Mutating a minibinder against GMP synthase subunit B

The starting design was a 63-residue, three-helix minibinder set against the ATP-PPase domain of GMP synthase subunit B from Halobacterium salinarum. All structures and binding outcomes here were computed, and none was measured at the bench.

Target: VDVDSFVEDARAEISEALGDETAIIALSGGVDSSTAAALAYEAVGDQLVPVYVDTGLMRKGETDEIREVFDYMDSLRVVDASDRFFDELAGVTDPEEKRHAIGEQFIREFETVAEEVDATQLVQGTIYPDRIESEGTIKSHHNVGGLPERVGFEGIVEPMRDLYKDEVREVARHLGLEEIISER

Starting design: MYELLKTLALARKARRNGDEERAEELKDIAVDNYGEFMRNMFGIELKDPELQRKAIDRLIESR

This is the structural model for those sequences.
């Protein structure tokens, strides 16, 4: 797809989907979430709150790279959570329990920020292969489909849902995210 | 991640309302959502469903 046309269309789609609602996105340090955040920020500015949770388990220097790449986003939240992750892992000896402690604490940190900023919308860096894989393992999605209550997040925006990974990289280059592309 | 966060919120509401049957149904859904979340966010494949349920219980109780 033509990258210039895609970016223009994505900005319009994101702006229309979000309206005046606050949106939040979890930055994973990868190209997909970074590109989705950059697209959404171009569309709605500080209405998007990008969140990076520093668990203390990240690659050396990763948090500093995130700060540098996304310094232009005034709404960026870097959550210094390493002490809280360490506290949750203290005394945990079973490897599977450690994995759960990590996942649970991440969710708690993210939900705390979402509440602080009154986010009602989630932006995700979903790409087309993710959708095909998810549709092939479909039970969970169908089980929540009849839950129309106004609790928690009210909506999701997935601007890159029709892209393959190479196309995501082209968009990332267009948006000036070369540093993120070079990471494996 | 959206599905997990939405399901947790719904399960918390069902618990507050005393609807135990719905709360348990939503917990089962959240367990599946949590597995997908861990794979996508951390590249981690969870293997013990009982530990997954305990994690969901703690997340529901945290709010």
């Amino acid at each position: 797809v033509d990258v210039d046309s895609f970016v223009e269309d994505a900005r319009a789609e994101i702006s229309e989907a979000l309206g005046d609602e606050t949106a939040i996105i979890a930055l994973s340090g990868g190209v997909d979430s970074s590109t989705a955040a950059a697209l959404a920020y171009e569309a709605v500015g500080d209405q998007l709150v990008p969140v990076y949770v520093d668990t203390g388990l990240m690659r050396k220097g990763e948090t500093d790279e995130i700060r540098e790449v996304f310094d232009y986003m005034d709404s960026l939240r870097v959550v210094d959570a390493s002490d809280r992750f360490f506290d949750e892992l203290a005394g945990v000896t079973d490897p599977e329990e450690k994995r759960h402690a990590i996942g649970e604490q991440f969710i708690r940190e993210f939900e705390t920020v979402a509440e602080e900023v009154d986010a009602t919308q989630l932006v995700q860096g979903t790409i087309y292969p993710d959708r095909i894989e998810s549709e092939g393992t479909i039970k969970s999605h169908h089980n929540v489909g009849g839950l129309p209550e106004r609790v928690g997040f009210e909506g999701i925006v997935e601007p890159m849902r029709d892209l393959y990974k190479d196309e995501v990289r082209e968009v990332a280059r267009h948006l000036g995210l070369e540093e993120i592309i070079s990471e494996r | 991640m959206y599905e997990l966060l939405k399901t947790l919120a719904l399960a918390r509401k069902a618990r507050r309302n005393g609807d135990e049957e719905r709360a348990e149904e939503l917990k089962d859904i959240a367990v599946d959502n949590y597995g997908e979340f861990m794979r996508n966010m951390f590249g981690i494949e969870l293997k013990d469903p009982e530990l997954q349920r305990k994690a969901i219980d703690r997340l529901i109780e945290s709010r």

Binder Met1, Tyr2 and Leu5 sat in a hydrophobic patch formed by target Phe106, Ile107, Phe110, Leu122, Phe153 and Ile156, while binder Lys6 hydrogen-bonded to an adjoining loop. The second helix laid Phe37, Met41 and Phe42 against target Phe106. The third ran along the target's helical surface, pairing Arg58 and Arg63 with its glutamates.

The first mutant, K6R with L51A, was predicted to bind about as tightly as the start, which remained the incumbent. Arg6 kept lysine's hydrogen bonds to the backbone of target Glu149, Val151 and Phe153, so either long donor seemed to serve. In the third helix, Ala51 still touched target His100 but no longer reached Glu96 or Glu97.

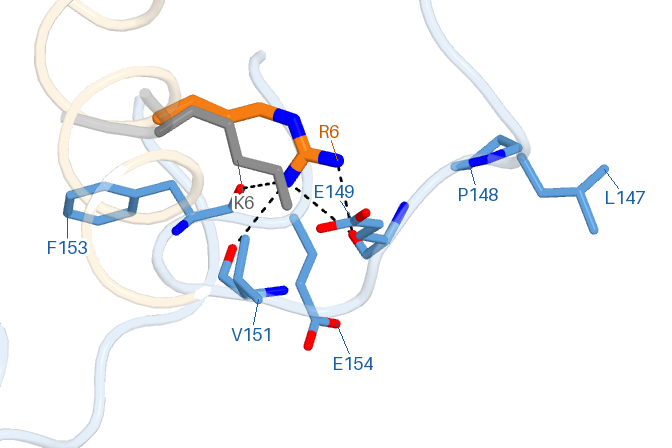
K6R beside target Glu149, Val151 and Phe153, with the old side chain gray, the new one orange and target residues blue. The close-ups each come from a single predicted structure, whose polar contacts are dashed; the description keeps to bonds found in a majority of the models.

L10K, K47Q and A55K together left the score essentially unchanged and were not kept. Lys10 lay against target Glu149 and Val151 as leucine had, and loop residue Gln47 preserved a backbone hydrogen bond to target Glu96. Lys55 added a salt bridge to target Glu104, while the one between binder Arg63 and target Glu111 disappeared.

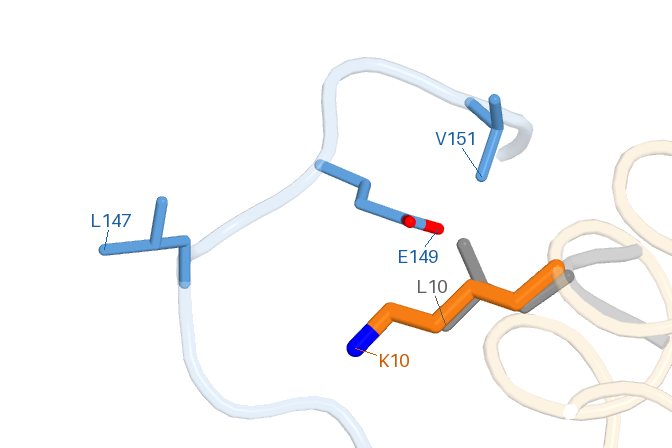
L10K with target Leu147, Glu149 and Val151.

D32S made no appreciable difference to predicted binding and was set aside. Neither aspartate nor serine at this second-helix position held a persistent contact with the target, which probably explained the indifference.

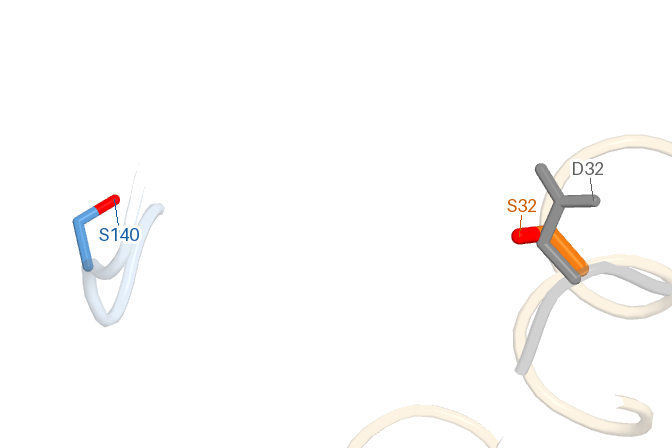
D32S near target Ser140.

The pair Y34F and L46F scored level with the incumbent, which stayed in place. Without its hydroxyl, second-helix residue 34 gave up its hydrogen bonds to target His100, but the ring rested on His100, Gly103 and Glu104. In the following binder loop, Phe46 spread from target His100 onto Glu96 and Arg99, with no net benefit for the pair.

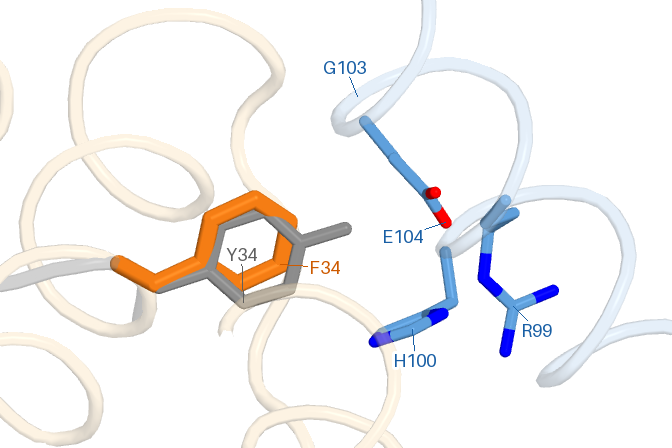
Y34F among target Arg99, His100, Gly103 and Glu104.

A mutant carrying M1I, L10A and D48N was predicted to bind far more weakly and was discarded. Branched Ile1 kept the backbone hydrogen bond to target Gln124 but left Phe106 for Ile107 and Leu122. Ala10 touched target Asn143 instead of Glu149 and Val151, and binder Lys6, Ala9 and Lys13 also lost contacts with Val151. Loop residue Asn48 gained a backbone hydrogen bond to target Glu96. A poorly seated first helix was a plausible cause, though no single mutation could be blamed.

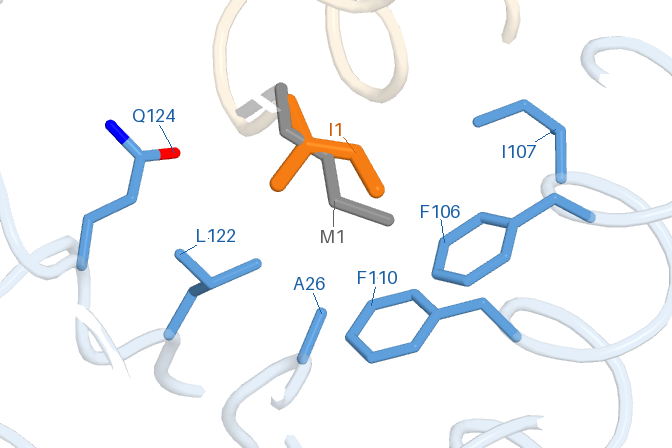
M1I with target Phe106, Ile107, Phe110, Leu122 and Gln124.

Predicted binding hardly moved with E36L, I44Q and L51G, and none was carried forward. Leu36 in the second helix met target Lys139, where glutamate had only grazed Ser134. Loop residue Gln44 stayed on target Arg99, and Gly51 gave up nearly all of leucine's contacts. These positions appeared fairly tolerant.

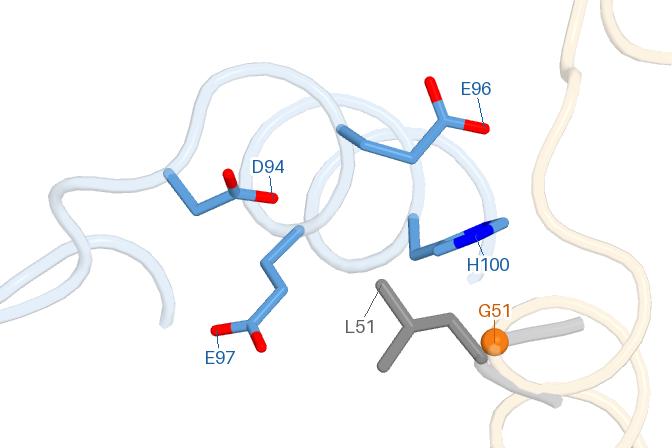
L51G opposite target Glu96, Glu97 and His100.

M41F was predicted to bind more tightly and became the incumbent. Methionine in the second helix had touched only target Phe106, whereas phenylalanine kept that contact and extended to Ala26, Leu27 and Ser28. The gain belonged to this mutation alone, probably because the broad, rigid ring filled space between the target's helix and a neighboring strand.

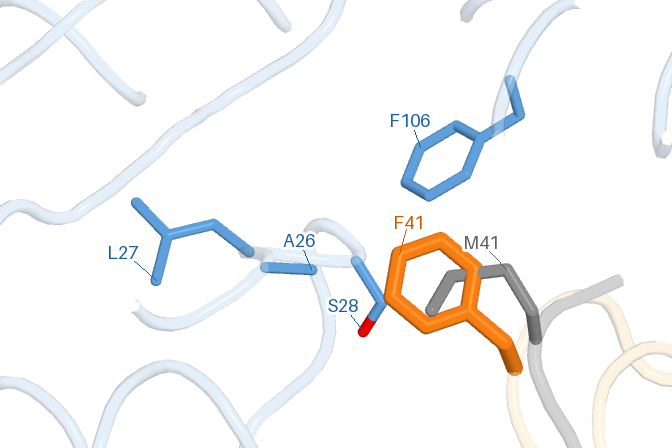
M41F with target Ala26, Leu27, Ser28 and Phe106.

Combining Y34S, R58K and L59K gave a mutant far inferior by the score, and it was dropped. It could not be placed reliably on the target, so its contacts offered no explanation. In the incumbent, Tyr34 had covered target Gly103, Arg58 had paired with Glu104, and Leu59 had leaned on Glu104 and Ile107. Removing a ring while putting a charge beside nonpolar target Ile107 may have cost too much packing.

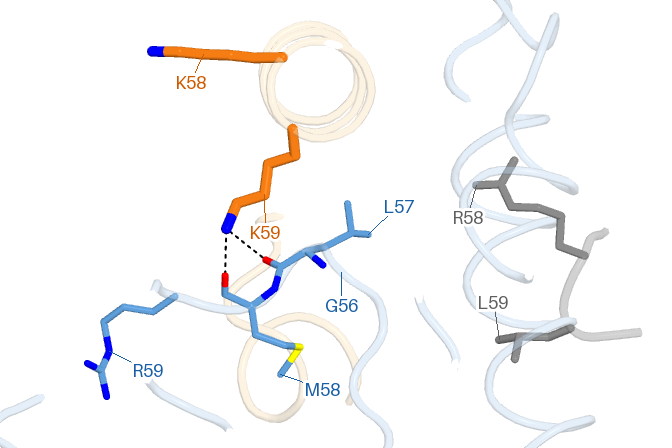
L59K and R58K, with the old binder laid onto the new pose, near target Gly56, Leu57, Met58 and Arg59.

With M1Y and L5M, predicted binding was far weaker, and the incumbent stood. Again no dependable binding arrangement emerged. Met1 had nestled against target Ala26, Phe106 and Phe110, and Leu5 against target Ile107, Phe110, Glu111 and Phe153. A bulky tyrosine may not have fitted this patch, but its effect could not be separated from that of L5M.

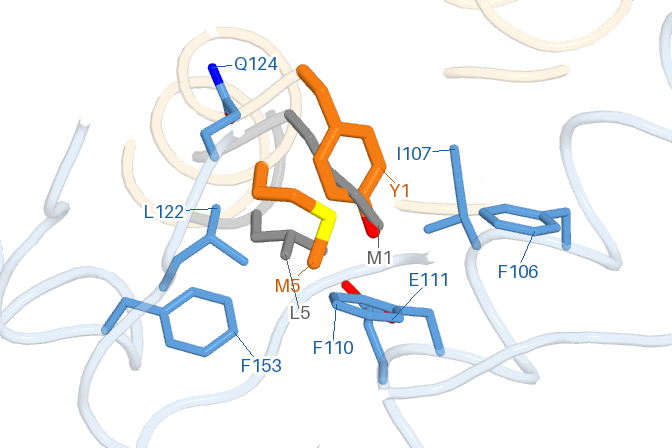
M1Y and L5M with target Phe106, Ile107, Phe110 and Phe153.

L51A with L59M was slightly inferior by the score and was not retained. Ala51 again lost target Glu96 and Glu97, while Met59 kept leucine's contacts with target Glu104 and Ile107. Binder Tyr34 traded its hydrogen bonds to the target backbone for one to the His100 side chain. Since L51A had been tolerated in the first mutant, the more flexible methionine was a suspect, though an unproven one.

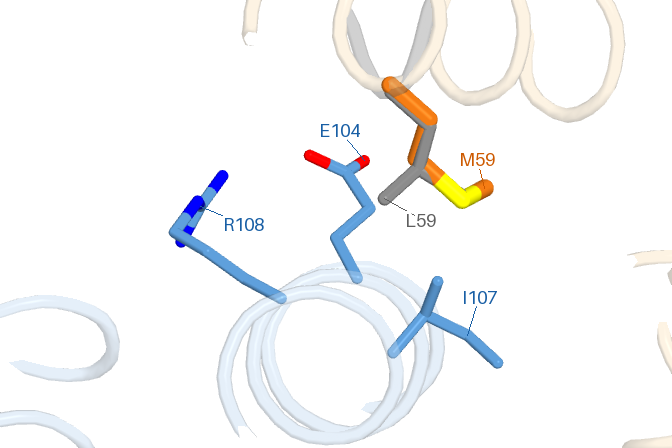
L59M against target Glu104, Ile107 and Arg108.

On its own, A55K roughly tied with the incumbent and was not adopted. Alanine had simply touched target Glu104, whereas lysine formed a salt bridge with it and also reached His100. Surface ion pairs often barely repay the cost of shedding water, which may have applied here.

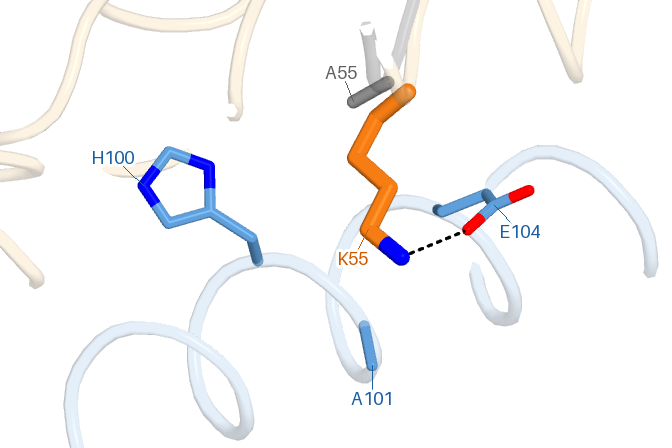
A55K with target His100, Ala101 and Glu104.

The combination of K13R, Y34F and A55K was predicted to bind slightly more tightly, and all three mutations joined M41F in the incumbent. Arg13 in the first helix stayed on target Val151 but lost lysine's salt bridge to Glu149. Phe34 lay over target Gly103 and Glu104 without tyrosine's hydrogen bonds, and Lys55 again paired with Glu104. Elsewhere, binder Arg58 gained a salt bridge to target Glu88, and binder Asp48 a backbone hydrogen bond to target His100. The small gain could be assigned only to the set.

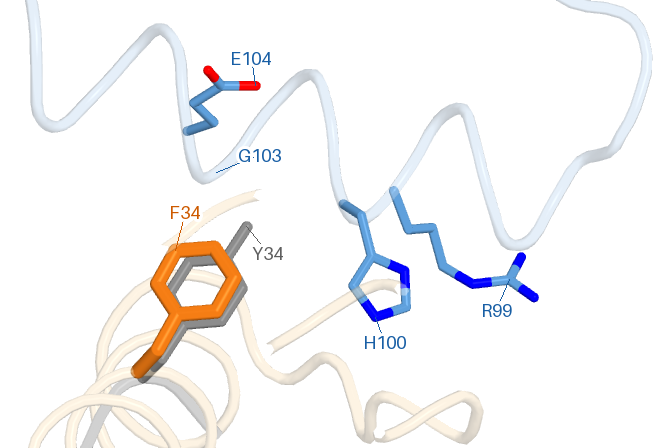
Y34F beside target Arg99, His100, Gly103 and Glu104.

L10K with Q52A proved slightly superior by the score and took over as the incumbent. Leu10 had touched target Val144 and Val151, while Lys10 lay along Val151 and acidic Glu149, though without a salt bridge. In the third helix, Ala52 largely withdrew from target His100. Positive charge near Glu149 may have helped, but L10K had also appeared in a neutral mutant, and the contacts did not settle the cause.

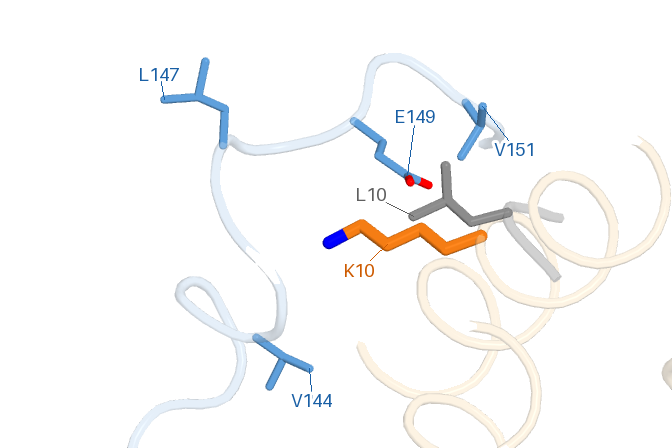
L10K among target Val144, Leu147, Glu149 and Val151.

K6F, R13S and K55H yielded a mutant predicted to bind more weakly, so they were left behind. Phe6 made nonpolar contacts with target Val151, Phe153, Gly155 and Ile156 but could not supply lysine's hydrogen bonds to the loop backbone. Binder Tyr2 shifted off Phe153 and Gly155, perhaps displaced by the new ring, and binder Met1 lost its bond to target Gln124. Ser13 touched target Glu149 instead of Val151, and His55 replaced the salt bridge to target Glu104 with a hydrogen bond. Any of these could have contributed.

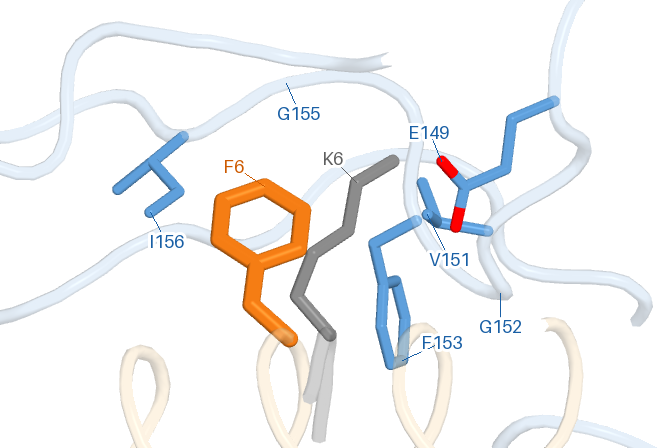
K6F with target Val151, Phe153, Gly155 and Ile156.

Y2V with L51E was inferior by the score and was rejected. Val2 kept the backbone hydrogen bond to target Gln124 and contact with Leu122 and Ile156, but fell short of Phe153 and Gly155. Binder Lys6 also lost its hydrogen bonds to the target loop. Glu51 brought a negative charge close to target Glu97, which leucine had rested against. Lost packing and repulsion were both reasonable explanations.

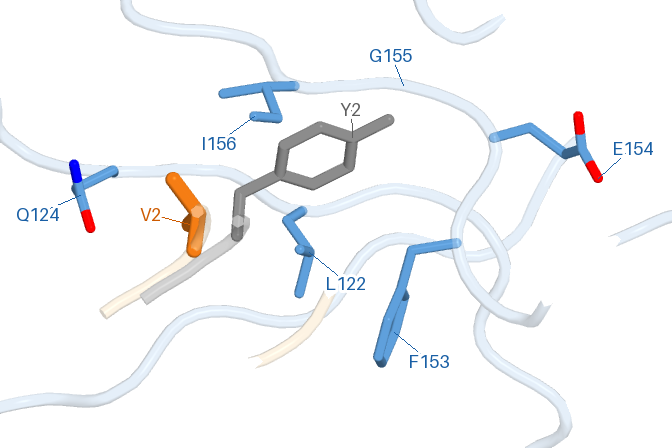
Y2V with target Leu122, Gln124, Phe153, Gly155 and Ile156.

The best design overall carried L10K, K13R, Y34F, M41F, Q52A and A55K. It was predicted to bind far more tightly than the start, through a confidently modelled interface.

Final design: MYELLKTLAKARRARRNGDEERAEELKDIAVDNFGEFMRNFFGIELKDPELARKKIDRLIESR

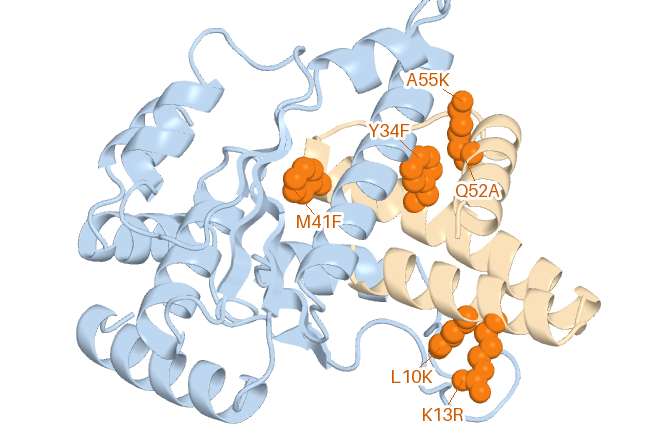
The whole final complex, with the target pale blue, the binder pale orange and side chains that differ from the start as orange spheres.

Overall, the predictions favored a hydrophobic center on the binder: Met1, Tyr2 and Leu5 in the patch around target Phe110 and Phe153, and Phe37, Phe41 and Phe42 around target Phe106. Phenylalanine at 41, reaching the target strand at Ala26 and Leu27, was the only gain traced to a single mutation. The better-scoring designs also kept a ring at 34, leucine at 59, and a long donor such as lysine at 6 for the target's loop backbone. Around this center, basic binder residues faced target glutamates: Arg12 and Arg63 at Glu111, Lys55 and Arg58 at Glu104, and Lys10 and Arg22 at Glu149, although adding the Lys55 salt bridge alone did little.

Binder positions 32, 36, 44 and 47 seemed permissive, and 51 could be trimmed. With the caution that each was tested only alongside other mutations, the predictions argued against a branched or aromatic residue at 1, a small one at 2, 10 or 34, a ring at 6, a positive charge at 59, and an acid at 51 beside target Glu97.